# Mutating a minibinder against a pentapeptide repeat protein

The target is a pentapeptide repeat-containing protein from Cyanobacteriota.

Target sequence: MAIALLIGTILGWSMPAYAQAAKYAPPPSYSNAELRKHDFLGQELRSAEFSNANLDQANFTGANVRGGVFSASVLTDAILHGADLSNAMLDQVKFKGADLSDAVLTETILLRSTFQDVNITGADFTDAILDGAQVKELCKIADGVNPTTGVETRYSLGCRD

Starting binder sequence: MKLPLVVKEEDQEVFDQVVAYFRSLGLVVEVDGDEIAIYNPDQADPTPDNKRKQRILYKNFVGKFELFKRKQ

A model of the two together, with the target as the first chain:
């Protein structure tokens, strides 16, 4: 019994394994969710799943969505001002009317996404995966400097004009 | 550039779904044994910039693959 108690008091062994398991818990999932006008202001949402979500007019101002998955979501008129979307999967997203000003979009995948009437002033697209037509479209409206990264939006897109 | 990815037999159907998904975005996906290359055809040259973008695509492929496995 005494030996069993000594082994049972290896609290540090249980604590590190428990803490490590909690550290790797799955990120929140909102896939296929109806989230129109939902307020995510300043929230910690690293690696959150929003695939196929309706995020029309949702507020992500200043949110941390690093590595988030937004594949095939609708972000029409969404507010992403100053959001950190680094490493996010943003393919097939509808950004019509979205405010992406000062957003950090570094290392994102943006293939097949649409950008009609977007605000990208101060957005940072460094190493974003875009096709030539998307870059050409975005370069018509690119302006400003990202206040977090210090990168010019035009430079981040590789605009030549 | 080819990067290592080992796919268990039980995960093959999910892997094929993720390959088809990335191809639907206009990307080239080349599978060669336990290696995979994923790239935009306009960015295939082995420049440092293109290699960095290919590593980004690979990271996202692995992430999507892990995500699809959890939903099985």
């Amino acid at each position: 019994m005494a030996i069993a108690l000594l082994i049972g008091t290896i609290l540090g062994w249980s604590m590190p394994a428990y803490a490590q398991a909690a550290k790797y818990a799955p990120p929140p999932s909102y896939s296929n969710a109806e989230l129109r006008k939902h307020d995510f202001l300043g929230q910690e949402l690293r690696s959150a799943e929003f695939s196929n979500a309706n995020l029309d007019q949702a507020n992500f101002t200043g949110a941390n969505v690093r590595g988030g998955v937004f594949s095939a979501s609708v972000l029409t008129d969404a507010i992403l001002h100053g959001a950190d979307l680094s490493n996010a999967m943003l393919d097939q997203v509808k950004f019509k009317g979205a405010d992406l000003s000062d957003a950090v979009l570094t290392e994102t995948i943006l293939l097949r996404s649409t950008f009609q009437d977007v605000n990208i002033t101060g957005a940072d697209f460094t190493d974003a995966i875009l096709d030539g037509a998307q870059v050409k479209e975005l370069c018509k409206i690119a302006d400003g400097v990202n206040p977090t990264t210090g990168v010019e939006t035009r430079y981040s897109l590789g605009c030549r004009d | 550039m080819k990067l290592p990815l080992v796919v268990k037999e039980e995960d093959q159907e999910v892997f094929d779904q993720v390959v088809a998904y990335f191809r639907s975005l206009g990307l080239v996906v080349e599978v060669d044994g336990d290696e995979i290359a994923i790239y935009n055809p306009d960015q295939a040259d082995p420049t440092p910039d293109n290699k960095r973008k290919q590593r980004i695509l690979y990271k996202n492929f692995v992430g999507k693959f892990e995500l699809f496995k959890r939903k099985q």

Every structure and binding effect described here is computed, not measured.

## Design 1

Q: What does p.Leu25Val, in helix 1, do to the starting binder?

A: It is predicted to bind worse, so the start remains the current lead. Leu25 rests against target Asp91, Gln92 and Leu111, whereas the shorter valine misses Leu111. Losing that hydrophobic partner probably matters, and binder Lys64 also loses its hydrogen bond to target Ser71.

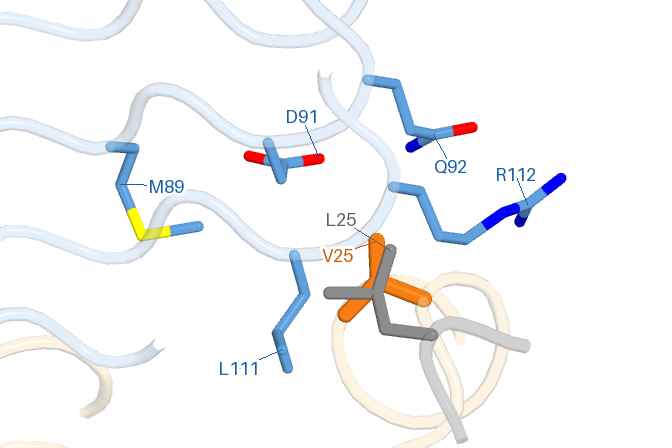
The p.Leu25Val site, with the old side chain gray, the new one orange, and target residues including Asp91, Gln92 and Leu111 blue. Dashes in these pictures mark polar contacts in a single prediction; the text goes by what most predictions agree on, which may be fewer bonds.

## Design 2

Q: How does p.Leu25Phe fare alongside p.Asn60Asp in helix 2?

A: The pair ranks far lower. Phe25 reaches additional target residues, Met89, Ile109 and Arg112, but the binder shifts. Asp60 loses target Met89, and binder Leu57 leaves target Ile129. Crowding by the ring or a charge beside nonpolar side chains could be responsible.

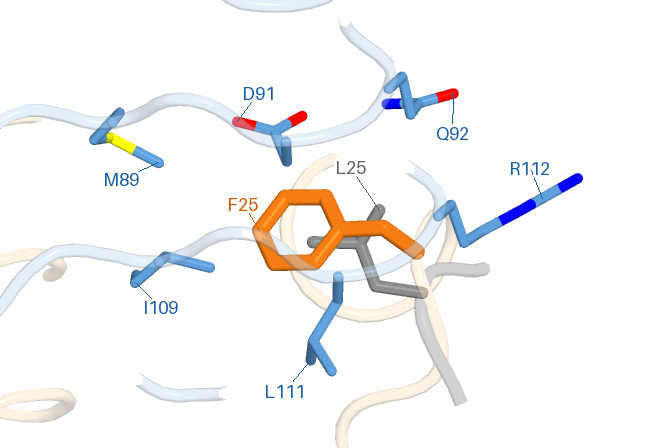
Binder p.Leu25Phe among target Met89, Asp91, Gln92, Ile109, Leu111 and Arg112.

## Design 3

Q: What follows from the loop mutation p.Asn40Leu with p.Arg52Asn in helix 2?

A: This design is predicted to bind better and becomes the current lead. Asn40 only grazes target Leu111, while leucine settles against it, a good hydrophobic match. Position 52 trades its salt bridge with target Asp127 for a hydrogen bond, and binder Ile56 gains target Ile129. This comparison alone cannot credit either mutation.

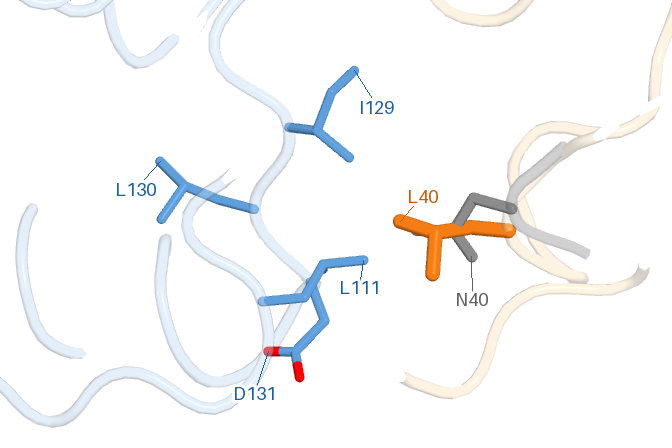
Binder p.Asn40Leu beside target Leu111, Ile129, Leu130 and Asp131.

## Design 4

Q: What is the effect of p.Lys8Ala, in a binder loop?

A: It is predicted to be tolerated, ranking about level, and is not carried forward. Neither side chain keeps a steady hold on the target, which likely explains the indifference.

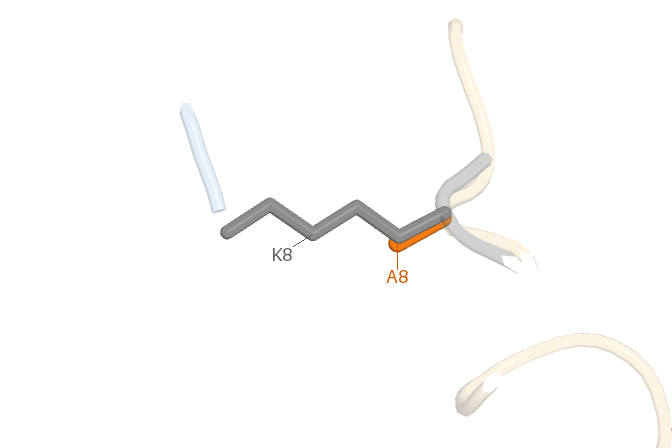
Binder p.Lys8Ala, with no target residue near enough to draw.

## Design 5

Q: Where do p.Lys53Ile and p.Asn60Asp, both in helix 2, place the design?

A: It ranks far lower than the current lead. Ile53 keeps target Ile129 and adds Asp127, but Asp60 pulls back from target Met89 and Ile109. The binder moves, and its Leu57 loses target Ile109. Both designs containing Asp60 fare badly, casting suspicion on a carboxylate here, although neither isolates it.

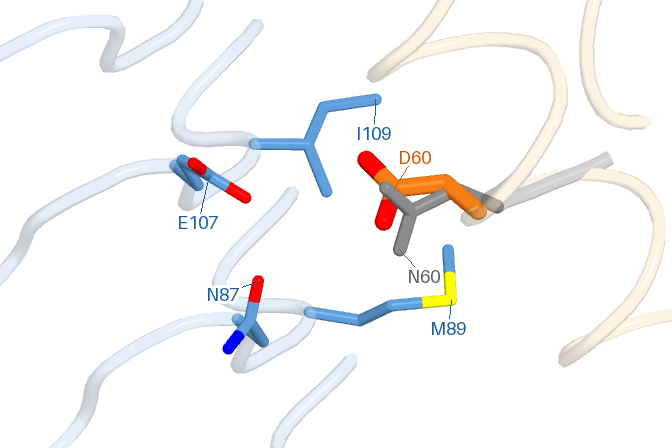
Binder p.Asn60Asp near target Asn87, Met89, Glu107 and Ile109.

## Design 6

Q: What about p.Leu40Arg together with p.Leu67Met in helix 2?

A: The combination is expected to hurt. Arg40 leaves target Leu111 for Ile129 and Asp131. Met67 lies against target Glu49 and Val69, where leucine only skims Glu49. The added contacts may not repay the lost leucine pairing, though either mutation could carry the cost.

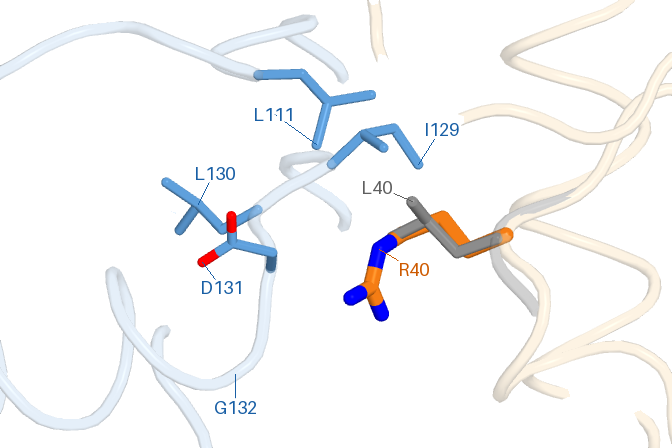
Binder p.Leu40Arg with target Leu111, Ile129 and Asp131.

## Design 7

Q: How does the current lead respond to p.Leu40Asn and, in helix 2, p.Lys59Glu?

A: The result is expected to be a much weaker binder. Asn40 gives up the close fit with target Leu111. Glu59 loses the salt bridge to target Glu107 and has no lasting contact, as might be expected of like charges. Binder Ile56 also leaves target Ile129. Both mutations plausibly contribute.

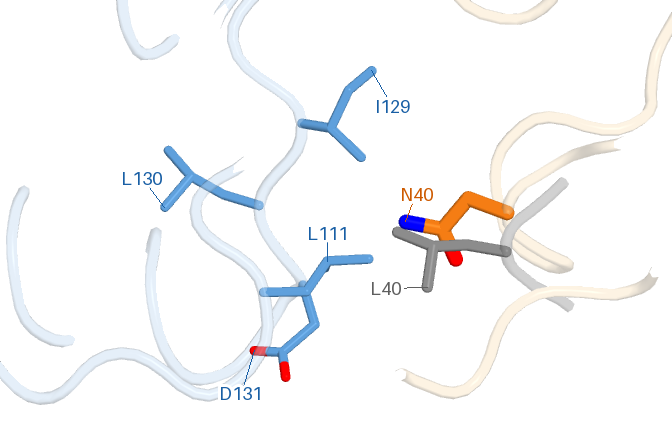
Binder p.Leu40Asn near target Leu111, Ile129 and Leu130.

## Design 8

Q: What happens when p.Leu25Phe is paired with p.Leu40Val?

A: The design is predicted to bind far worse. Phe25 again spreads onto target Met89, Ile109 and Arg112, and binder Lys64 again loses its hydrogen bond to target Ser71. The short Val40 scarcely reaches target Leu111. The effects cannot be separated, but a longer list of contacts evidently guarantees nothing.

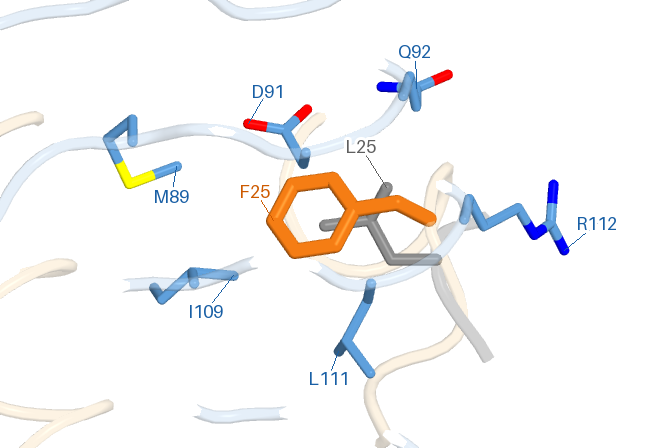
Binder p.Leu25Phe with target residues including Met89, Ile109, Leu111 and Arg112.

## Design 9

Q: What do two tyrosines do, p.Leu27Tyr in a loop and p.Leu67Tyr in helix 2?

A: They are predicted to be severely damaging. In the current lead, Leu27 meets target Leu111 and Leu67 brushes target Glu49. The variant cannot be placed reliably on the target, so contacts cannot explain the result. Excess bulk is only a guess.

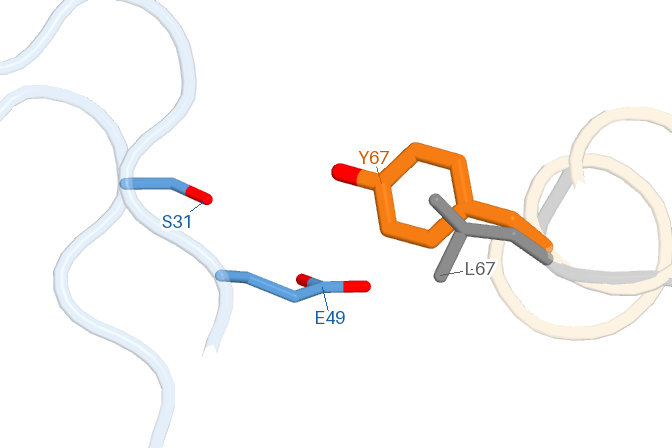
Binder p.Leu67Tyr, overlaid on the earlier design's pose, near target Ser31 and Glu49.

## Design 10

Q: How does p.Leu40Ile compare on its own?

A: It ranks lower, and Leu40 stays. Isoleucine contacts target Ile129 instead of Leu111. The two side chains match in size and are both hydrophobic, so shape seems decisive: branching next to the backbone may steer the side chain away from target Leu111.

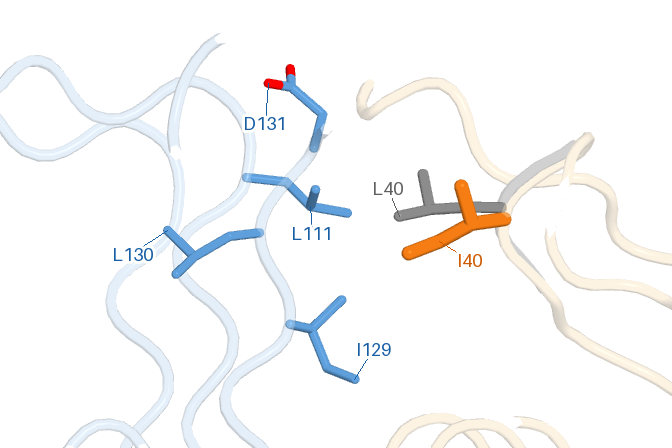
Binder p.Leu40Ile beside target Leu111, Ile129, Leu130 and Asp131.

## Design 11

Q: What comes of p.Ile56Ala in helix 2?

A: It is predicted to be advantageous, and this design becomes the current lead. Ile56 touches target Glu107, Asp127 and Ile129, while alanine keeps only Glu107. Binder Asn52 also loses its hydrogen bond to target Asp127. In exchange, binder Phe22 gains target Ile109, binder Leu40 gains target Ile129, and binder Gln43 hydrogen-bonds to the backbone of target Leu130. A smaller residue may let the surrounding surfaces settle together.

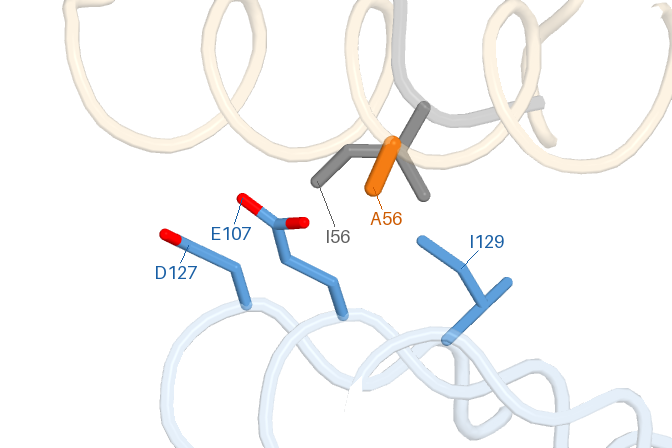
Binder p.Ile56Ala facing target Glu107, Asp127 and Ile129.

## Design 12

Q: What does p.Leu25His do?

A: It is expected to hurt greatly. Histidine hydrogen-bonds to target Asp91 but gives up Gln92 and Leu111. Its helix 1 neighbors are disturbed too: Tyr21 and Ser24 lose hydrogen bonds to target Gln92 and Arg112, respectively, and Phe22 leaves target Met89. A polar bond appears to be a poor substitute for leucine's fit.

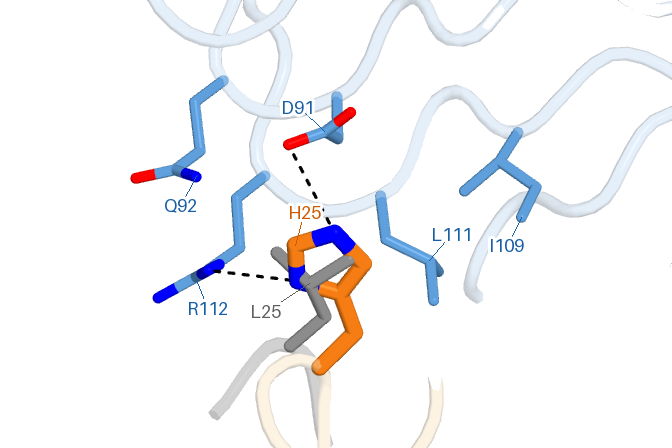
Binder p.Leu25His near target Asp91, Gln92, Leu111 and Arg112.

## Design 13

Q: Where does the reversion p.Asn52Arg rank?

A: It ranks about the same, so Asn52 is retained. Arginine restores the salt bridge with target Asp127, while binder Gln43 loses its bond to target Leu130. This hints that Leu40 drives the gain in design 3, although the background now differs.

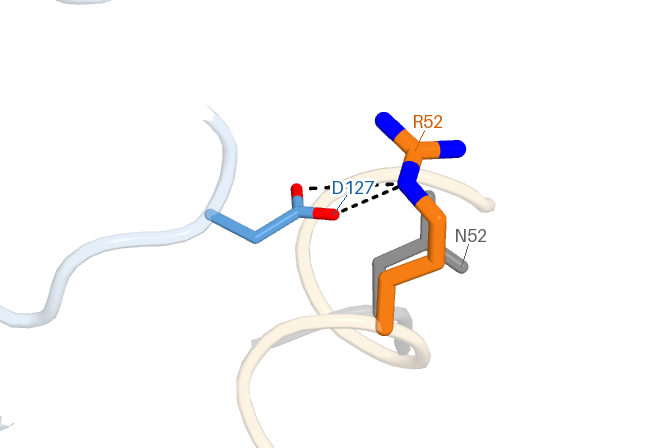
Binder p.Asn52Arg beside target Asp127.

## Design 14

Q: How do p.Asn60Gly and p.Lys64Leu, both in helix 2, perform?

A: This design is expected to be a stronger binder and takes over as the current lead. Asn60 lies against target Met89 and Ile109 and hydrogen-bonds to the backbone of Glu107, whereas glycine only grazes the first two. Position 64 exchanges faint contact with target Val69 and Ser71 for faint contact with Val69 and Met89. The contacts do not explain the gain, though less polar material beside target Met89 might help.

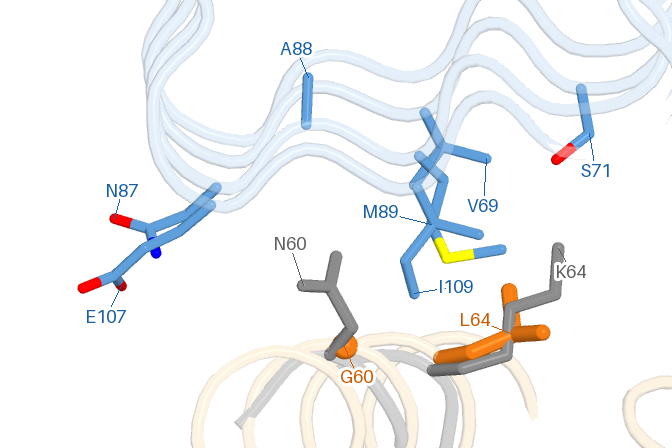
Binder p.Asn60Gly and p.Lys64Leu with target Val69, Ser71, Met89, Glu107 and Ile109.

## Design 15

Q: What if p.Ala56Ile and p.Leu64Lys restore two starting residues?

A: The design ranks far lower. Ile56 regains target Asp127 and Ile129, and Lys64 merely brushes target Val69. The binder shifts, its Leu40 losing target Leu111 and Ile129 and its Asn52 losing target Asp127. This fits the idea that bulk at 56 props the surfaces apart, but Lys64 may share the blame.

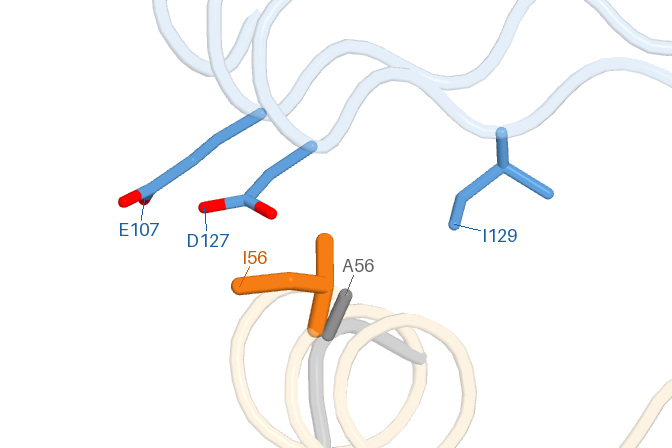
Binder p.Ala56Ile near target Glu107, Asp127 and Ile129, with the old binder overlaid on the new pose.

## Design 16

Q: What results from p.Tyr21Phe in helix 1 and p.Asp49Glu in helix 2?

A: Predicted binding is about unchanged, and the current lead stands. Without the hydroxyl, Phe21 loses hydrogen bonds to target Ser71, Asp91 and Gln92, yet its ring still rests on Asp91. Either acid at 49 hardly reaches target Asp127. The ring may matter more than the hydrogen bonds, which must compete with water.

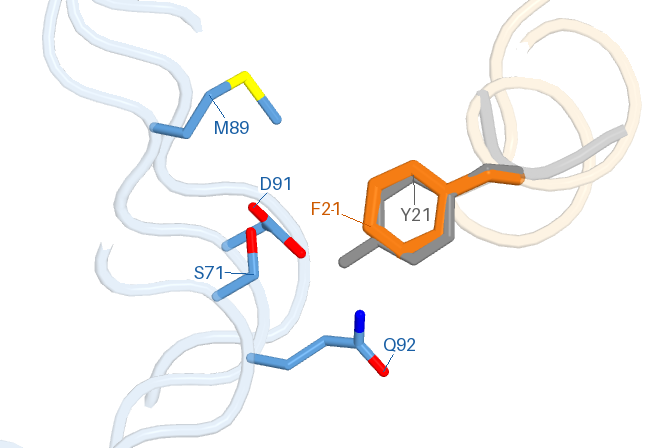
Binder p.Tyr21Phe among target Ser71, Met89, Asp91 and Gln92.

## Design 17

Q: How does the binder fare with p.Leu27Gln and, in helix 2, p.Leu57Gln?

A: It is predicted to bind far worse. In the current lead, Leu27 covers target Leu111 and Leu57 covers target Ile109 and Ile129. No dependable placement emerges for the variant. Polar amides probably suit this hydrophobic patch poorly, but each mutation's share is unknown.

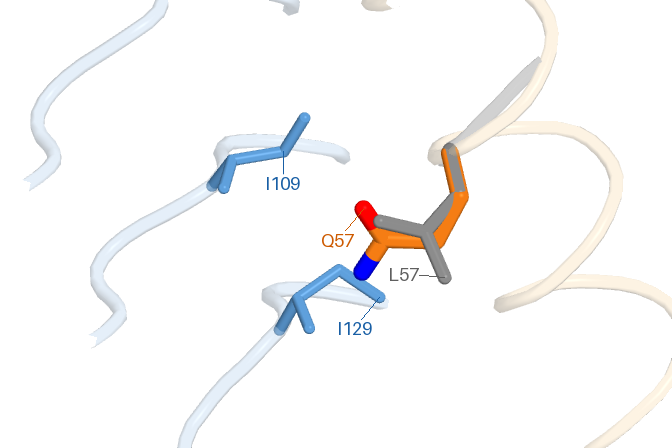
Binder p.Leu57Gln, overlaid on the earlier design's pose, with target Ile109 and Ile129.

## Design 18

Q: What is the effect of p.Tyr21Leu with p.Leu40Phe?

A: Together they are predicted to be highly damaging. Leu21 lacks tyrosine's hydrogen bonds and only skims target Met89, Asp91 and Gln92. Phe40 keeps target Leu111 but swaps Ile129 for Asp131. The binder moves, its Phe22 leaving target Met89 and its Asn52 and Lys53 leaving target Asp127. The ring removed at 21, the ring added at 40, or both could be the cause.

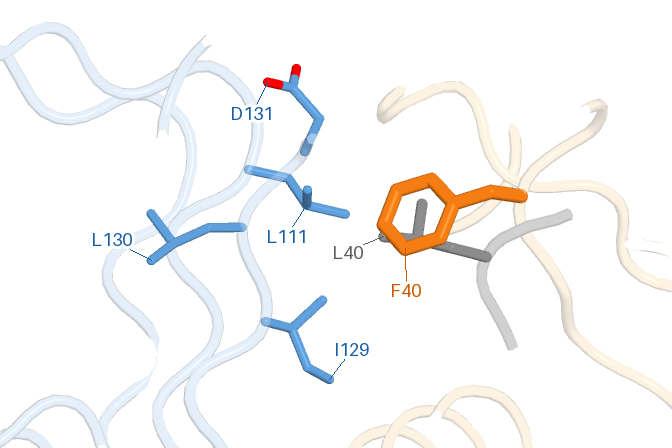
Binder p.Leu40Phe beside target Leu111, Ile129, Leu130 and Asp131.

## What this target wants from a binder

The overall best is design 14, which carries p.Asn40Leu, p.Arg52Asn, p.Ile56Ala, p.Asn60Gly and p.Lys64Leu. It is predicted to bind far better than the start, and its interface is modelled with confidence.

Final binder sequence: MKLPLVVKEEDQEVFDQVVAYFRSLGLVVEVDGDEIAIYLPDQADPTPDNKNKQRALYKGFVGLFELFKRKQ

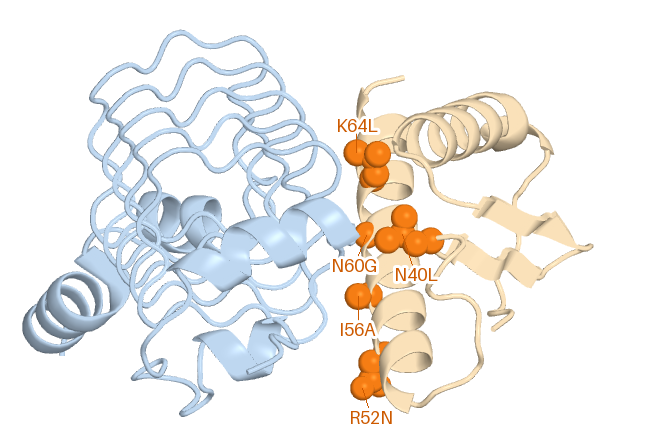
The whole final complex, with the target pale blue, the binder pale orange, and side chains that differ from the start as orange spheres.

The predictions favor well-fitted hydrophobic cover for target Met89, Ile109, Leu111 and Ile129. Binder leucines 25, 27 and 40 converge on target Leu111, while binder Phe22 and Leu57 cover the rest. Single mutations support leucine most directly at 25 and 40.

Along helix 2, they favor a small alanine at 56, and Gly60 with Leu64 as a pair. Binder Lys59 and Lys71 offer positive charges to target Glu107 and Glu49, though Lys71 is never varied. An aromatic ring seems to suit binder position 21, while 8 and 52 tolerate the alternatives tried.

The predictions argue against shortening Leu25 or making it polar, and against changing the branching of Leu40. From paired mutations only, they also discourage larger rings at binder positions 25, 27 and 40, glutamine at 27 and 57, and acids at 59 and 60.